# Nanobody mutations against tRNA epoxyqueuosine(34) reductase QueG

Target, QueG from Betaproteobacteria: MSLIELFVWDEGVFKEKLAGSAIYRIGHEQWLRNIAVALGNAPVSLEIIEALRARSAHVSEMVREHVAWALARHGVAV

Starting nanobody, numbered sequentially: DVQLQESGGGSVQAGGSLTLSCTASGLDLSKEAVGWYRQAPGKERELIATIFTNGRTLYKDSVQGRFIITRDNTGDNTKSTVTLQMNRLKPEDTAVYYCNTFPVDPALDTWGQGTRVTVSS

Here is the predicted structure of the unmutated complex.
């Protein structure tokens, strides 16, 4: 499963897919933050930029900050 | 306030061409990465082309080789225009087309009304 596929999971899908795993305990916010960092370090693609932009207005400041960092890493948000 | 304005849409038969234009008030498009999106009936808006500040471009596979995104800074650099030249249009290109930047501030994350493109078989 690609990073982009994991990144588009909303909280409900996150909880369903990861129920009973150790990863479940980090919560959906940290899930998104960690994947945003990985996307920022990946080779640029339109799919990555699209996925990041879709999360740029997320309610969590932590998520927004890391999405903004990842977009800037790819030269699109600065 | 940032306002995006799209123009150039219309109806065309398959195989035809259209040129879309993107302008903005409240920001300088020559200093922004700019994307073209489209939204077909019943589908989500999708990013199909991006032009970066350094002039590099990326395209979705479905439009690669047919669509050309360009930035025109001729004349006043505060009135930069981003253009999408659409060639060899197909009925599946029928959609409302939008341009936008990639703002990090949710208060600046706004969309224009779009410009409708209809491609008849």
């Amino acid at each position: 499963m690609s990073l982009i596929e994991l990144f588009v999971w909303d909280e409900g899908v996150f909880k369903e897919k990861l129920a009973g795993s150790a990863i479940y305990r980090i919560g959906h916010e940290q899930w998104l933050r960690n994947i945003a960092v990985a996307l920022g370090n990946a080779p640029v693609s339109l799919e990555i930029i699209e996925a990041l932009r879709a999360r740029s207005a997320h309610v969590s400041e932590m998520v927004r900050e890391h999405v903004a960092w990842a977009l800037a890493r790819h030269g699109v948000a600065v | 306030d940032v306002q995006l304005q799209e123009s150039g849409g219309g109806s065309v038969q398959a195989g035809g061409s259209l040129t879309l234009s993107c302008t903005a008030s409240g920001l300088d498009l020559s200093k922004e990465a700019v994307g073209w999106y489209r939204q077909a009936p019943g589908k989500e808006r999708e990013l199909i082309a991006t032009i970066f500040t350094n002039g590099r471009t990326l395209y979705k596979d479905s439009v690669q080789g047919r669509f050309i995104i360009t930035r025109d800074n001729t004349g006043d650099n505060t009135k930069s225009t981003v253009t999408l030249q659409m060639n060899r249009l197909k009925p599946e290109d029928t959609a409302v087309y939008y341009c936008n930047t990639f703002p990090v501030d949710p208060a600046l994350d706004t969309w224009g009304q779009g410009t409708r493109v209809t491609v008849s078989s």

All structures and binding effects described here were computed, not measured.

## A33L, F102M and P103E

The nanobody's Ala33 (CDR1) rested against target Val76. In CDR3, Phe102 packed on target Ile49, Arg53 and Val76, while Pro103 grazed Arg53 and Ser56. With these mutations the modelled interaction became much weaker. No reliable pose emerged, so the cause was unclear.

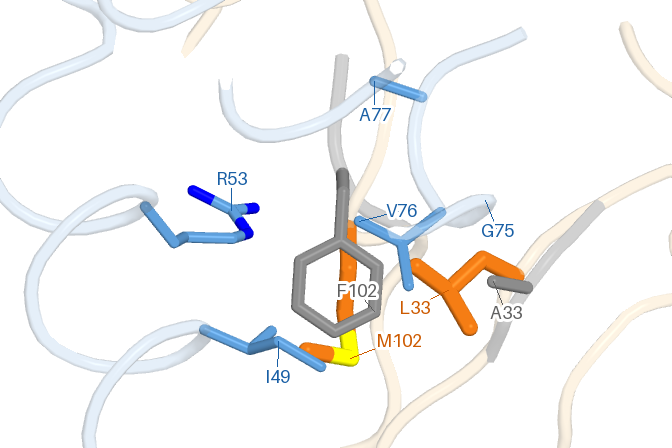
F102M and A33L overlaid on the parent pose near target Ile49, Arg53 and Val76, with old side chains gray, new ones orange and target residues blue. Each close-up shows one of several predicted models, with close polar atoms joined by dashes; a bond that most other predictions lack is treated as absent in the text.

## F102Y and P103Y

This design added a hydroxyl to Phe102, which lay against target Ile49, Arg53 and Val76, and replaced the lightly touching Pro103. The modelled interaction weakened, and the pose was uncertain. Two tyrosines may have been too bulky here.

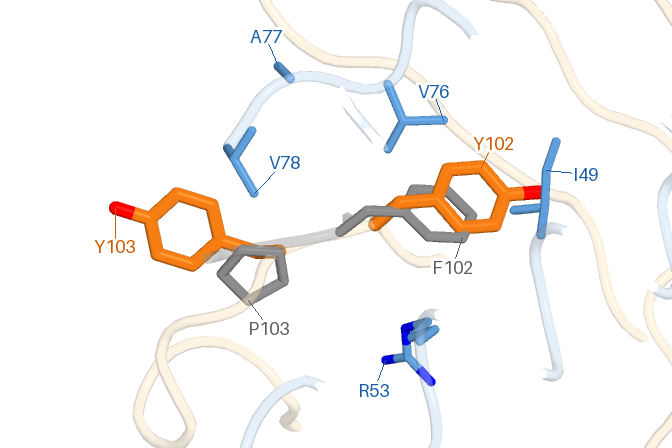
F102Y and P103Y near target Ile49, Arg53 and Val76.

## R56K and P103R

Nanobody Arg56 (CDR2) only brushed target Val44, as Pro103 did target Arg53 and Ser56. The pair of mutations gave a weaker modelled interaction. Without a dependable pose, neither could be singled out.

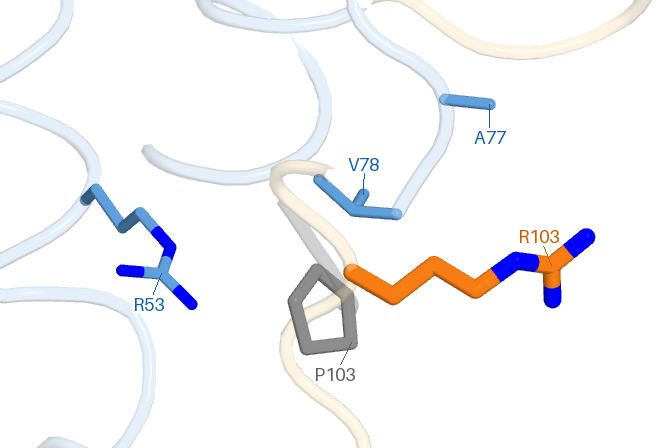
P103R with target Arg53, Ala77 and Val78.

## T50V and N100P

Nanobody Thr50 (CDR2) and Asn100 (CDR3) had marginal contacts with target Leu46 and Arg53, respectively. The modelled interaction weakened sharply, with no convincing placement. Proline removes a backbone NH and restricts the chain, so it may have distorted the base of CDR3.

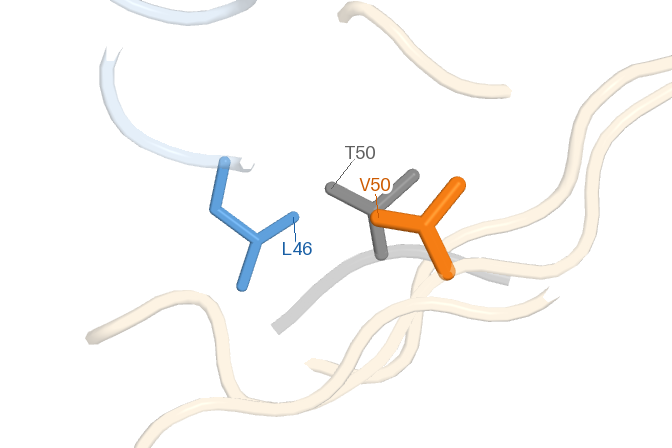
T50V beside target Leu46.

## T101L and P103D

The backbone of nanobody Thr101 hydrogen-bonded to target Arg53, which Pro103 also grazed. This design's modelled interaction was weaker, and its pose unresolved. Aspartate near an arginine might look attractive, but nanobody Asp109 already supplied that charge partner.

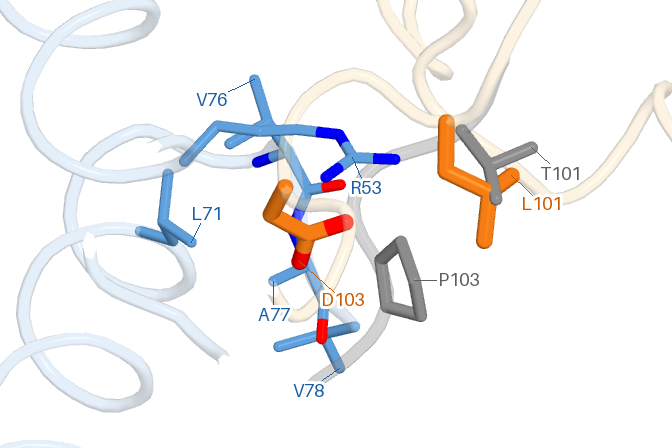
P103D and T101L overlaid on the parent pose near target Arg53, Leu71 and Val76.

## T101E, V104Y and P106D

In CDR3, Thr101 made its backbone bond to target Arg53, Val104 packed on Ala68, and Pro106 lay against Ala57 and Arg64. A much weaker modelled interaction followed. No pose could be trusted, though swapping compact residues for charged or bulky ones may have upset the loop's fit.

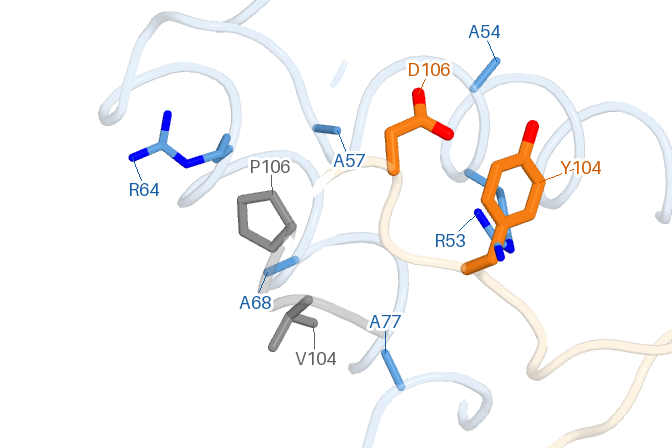
V104Y and P106D overlaid on the parent pose near target Ala57, Arg64 and Ala68.

## F52L, F102L and P103R

The rings of nanobody Phe52 (CDR2) and Phe102 both packed on target Ile49 and Val76, with Phe52 also reaching Gly75 and Phe102 reaching Arg53. Pro103 made little contact. The modelled interaction became much stronger, and this design became the parent sequence.

Leu52 kept the Ile49 contact, Leu102 touched the target only lightly, and the Arg103 backbone hydrogen-bonded to target Arg53. Nanobody Thr53 gained packing and a backbone-to-backbone bond with target Gly75, and nanobody Arg56 settled against Val44. Backbone bonds from Leu47 to target Glu50 and from Thr101 to Arg53 were lost, as was Ala33's packing on Val76.

Smaller hydrophobic side chains may have let CDR2 approach the target's Gly75 loop. No mutation was isolated, however, and P103R had already appeared in a design with a weaker prediction.

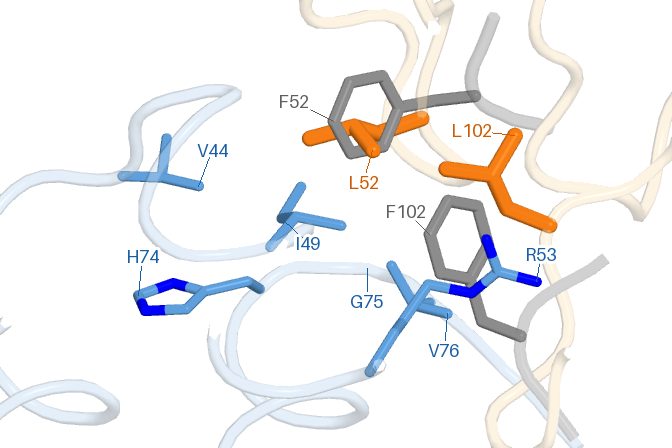
F52L and F102L near target Ile49, Arg53, Gly75 and Val76.

## Y59F and V104T

Nanobody Tyr59 (CDR2) skimmed target Leu46. Val104 now packed on target Ala68, Leu71 and Val78 and made a backbone bond to Ser56. The modelled interaction stayed about the same, so the parent sequence was kept.

Phe59 remained peripheral, Thr104 retained only the Leu71 packing, and Ala33 regained target Val76. Threonine resembles valine in shape, which may explain the tolerance.

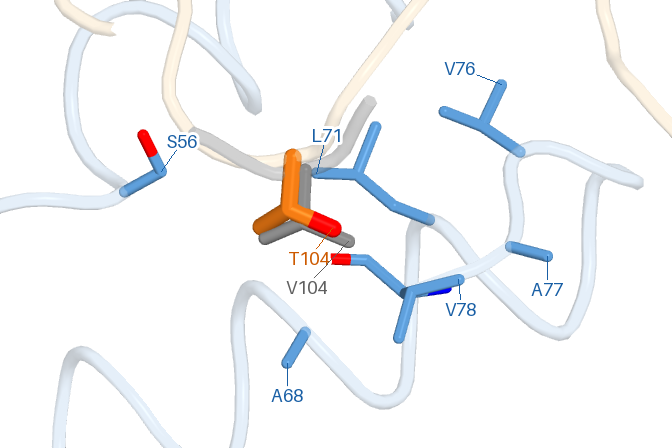
V104T among target Ser56, Ala68, Leu71 and Val78.

## D28N, A33F and D105R

Nanobody Asp28 (CDR1) had no persistent contact, Ala33 grazed target Gly75 and Val76, and Asp105 (CDR3) brushed Arg53, Ser56 and Ala57. These mutations greatly weakened the modelled interaction and left no credible pose. Crowding by Phe33 or repulsion between Arg105 and target Arg53 could have contributed.

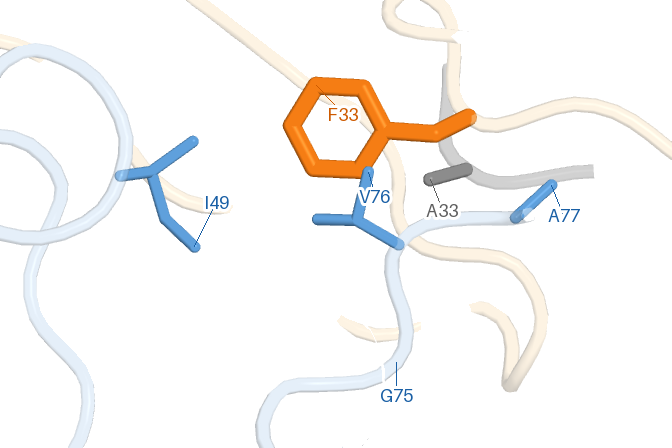
A33F near target Ile49, Gly75 and Val76.

## R103Y and P106L

Both original nanobody residues engaged target Arg53, Arg103 through its backbone and Pro106 by packing. The modelled interaction came out far weaker.

Tyr103 packed on target Ala77 without the backbone bond, and Leu106 had no lasting contact. Val104 moved onto Arg53, losing Ser56 and Ala68, while nanobody Thr53 lost its packing on Gly75. Such scattered changes suggest that the loops had shifted.

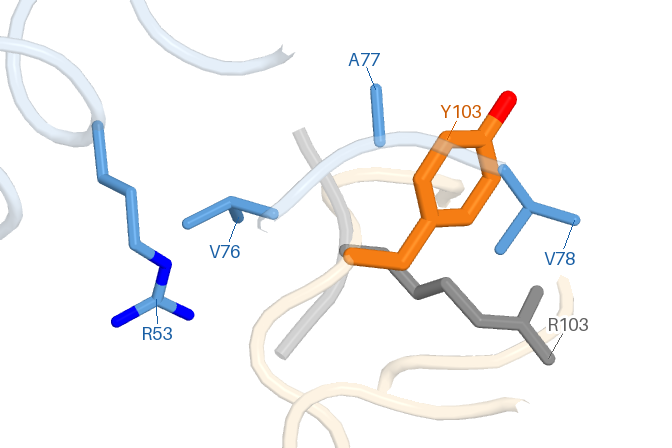
R103Y near target Arg53, Ala77 and Val78.

## P106T

Here only nanobody Pro106, packed against target Arg53, was changed. The modelled interaction was essentially unchanged, and the mutation was not carried forward. Thr106 packed on the same arginine, and Arg103 gained contact with target Ala77. The proline ring itself therefore seemed dispensable.

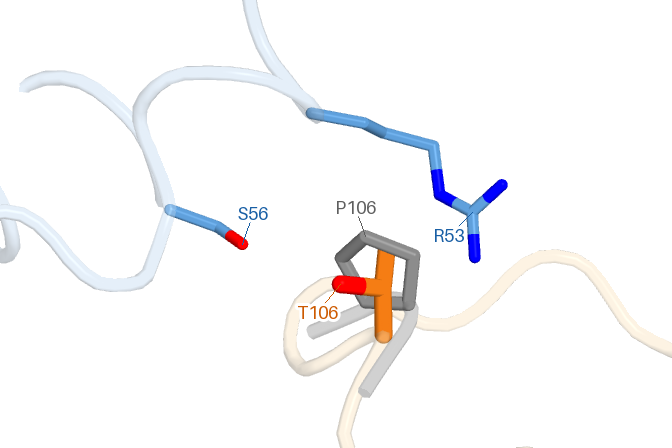
P106T beside target Arg53 and Ser56.

## L58P

Nanobody Leu58 (CDR2) lay across target Val44, Ser45 and Leu46, where a loop enters a helix. Proline made the modelled interaction stronger and joined the parent sequence.

Pro58 kept the same partners, while Val104 lost its packing on target Val78. The contacts did not explain the gain, though proline may have stiffened CDR2 in a suitable shape.

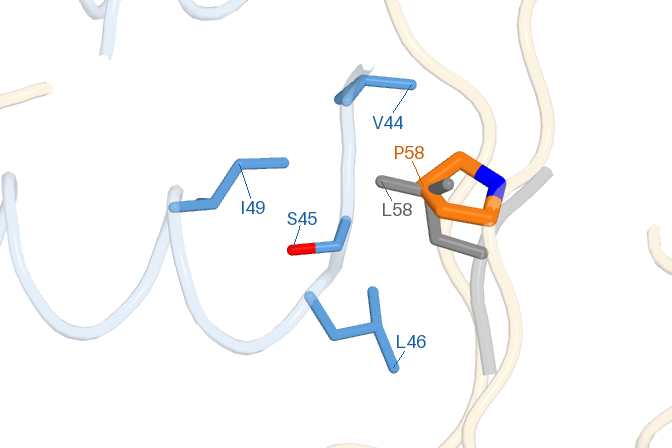
L58P against target Val44, Ser45 and Leu46.

## A33I

Nanobody Ala33 was barely in contact with target Gly75 and Val76. Enlarging it left the modelled interaction much weaker.

Ile33 packed on Val76, and nanobody Lys60 formed a salt bridge with target Glu50, but Leu52 and Thr53 both lost their packing on target Gly75. The added bulk probably held CDR2 away from that loop, consistent with the earlier designs carrying leucine or phenylalanine here.

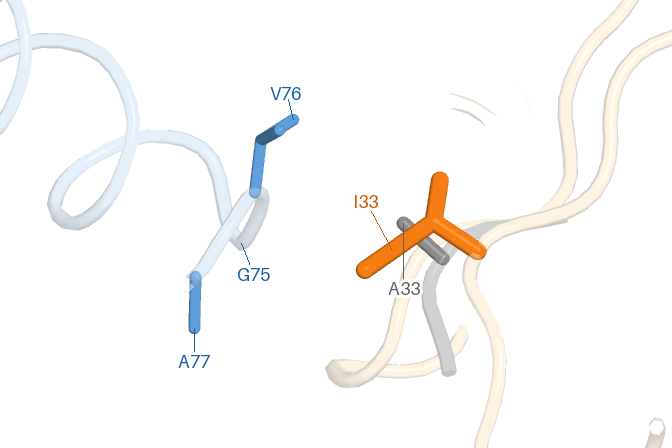
A33I beside target Gly75, Val76 and Ala77.

## N54E, P58Y and D105L

Nanobody Asn54 (CDR2) skimmed target Arg73, His74 and Gly75. Pro58 covered target Val44 to Leu46, and Asp105 lightly touched Arg53 and Ser56. The modelled interaction weakened greatly, and the pose became unreliable. Losing Pro58 may have mattered, but its effect could not be separated from the others.

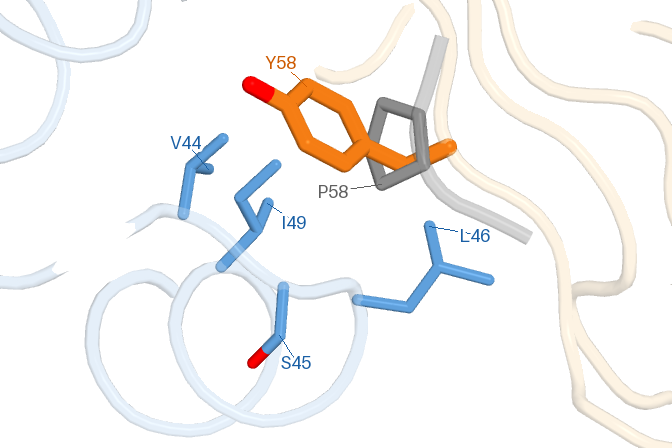
P58Y near target Val44, Ser45 and Leu46.

## T50S and L108R

Nanobody Thr50 now packed on target Leu46, whereas Leu108 (CDR3) had no stable contact. The modelled interaction grew stronger, and both mutations entered the parent sequence.

Ser50 only grazed Leu46, and Arg108 also made no steady contact. Elsewhere, Arg103 and Val104 gained packing on target Val78, and Val104 formed a backbone-to-backbone bond with Ala77. The benefit seemed indirect, perhaps a reseating of CDR3, and could have come from either mutation.

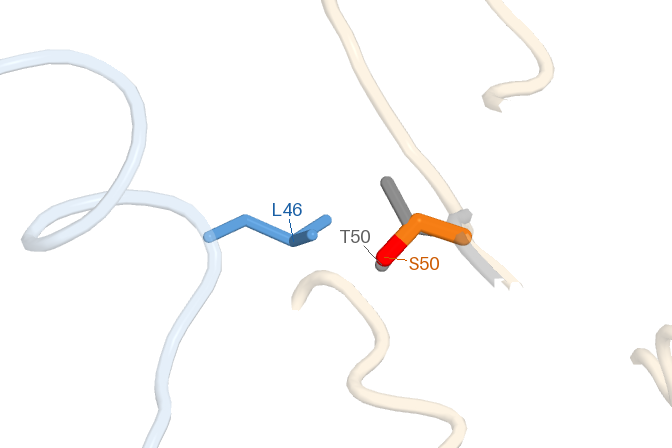
T50S beside target Leu46.

## S50G, R56L and R103N

Nanobody Ser50 and Arg56 brushed target Leu46 and Val44, respectively. Arg103 packed on target Val78 and made its backbone bond to Arg53. The result was a weaker modelled interaction.

Gly50 still grazed Leu46, and Leu56 packed on Val44. Asn103 kept the backbone bond but lost Val78, and Leu102 stopped packing on Arg53. Asparagine may have been too short to replace arginine's hydrocarbon stem, although the other mutations could share the blame.

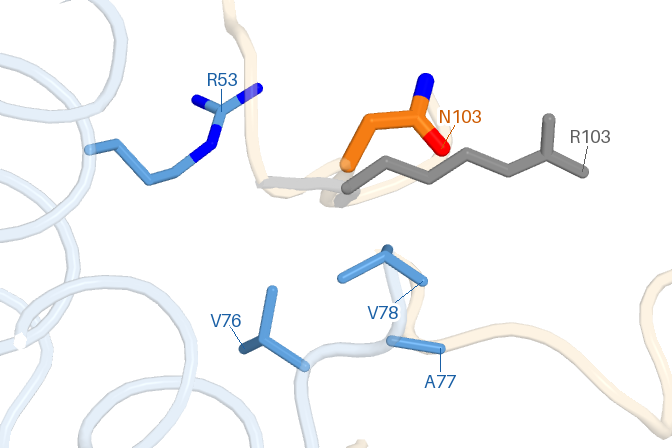
R103N near target Arg53, Val76 and Val78.

## The final sequence and what the predictions favor

The best design carried T50S, F52L, L58P, F102L, P103R and L108R. Its pose was confidently predicted, and its modelled interaction was much stronger than the starting nanobody's.

Final nanobody: DVQLQESGGGSVQAGGSLTLSCTASGLDLSKEAVGWYRQAPGKERELIASILTNGRTPYKDSVQGRFIITRDNTGDNTKSTVTLQMNRLKPEDTAVYYCNTLRVDPARDTWGQGTRVTVSS

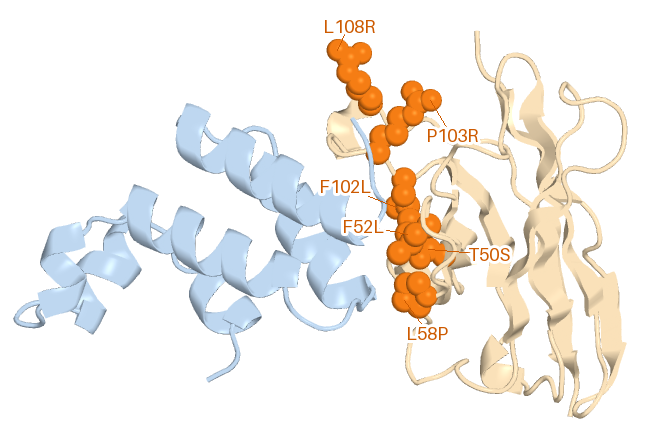
The final complex, with the target pale blue, the nanobody pale orange and mutated side chains as orange spheres.

The predictions favored a nanobody that surrounded target Arg53, with packing from Leu102 and Pro106, a backbone bond from Arg103 and a salt bridge from Asp109. They also favored close backbone pairing with the target's terminal loop, Thr53 to Gly75 and Val104 to Ala77. Val104 also bonded to target Ser56 and packed on Leu71 and Val78, the last shared with the long side chain of Arg103.

Across the rest of the interface, modest hydrophobic side chains suited the target: Leu52 on Ile49 and Gly75, Pro58 on Val44 to Leu46, and framework Leu47 on Leu46 and Glu50. Nanobody Lys60 supplied a positive partner for that glutamate.

The models favored keeping nanobody position 33 small and positions 104 and 106 compact, with threonine tolerated at either of the latter. Bulk at 33 was the clearest thing to avoid. Tyrosine or acidic residues at 103 and replacements for Asp105 also accompanied weaker predicted binding, though only in combination with other mutations.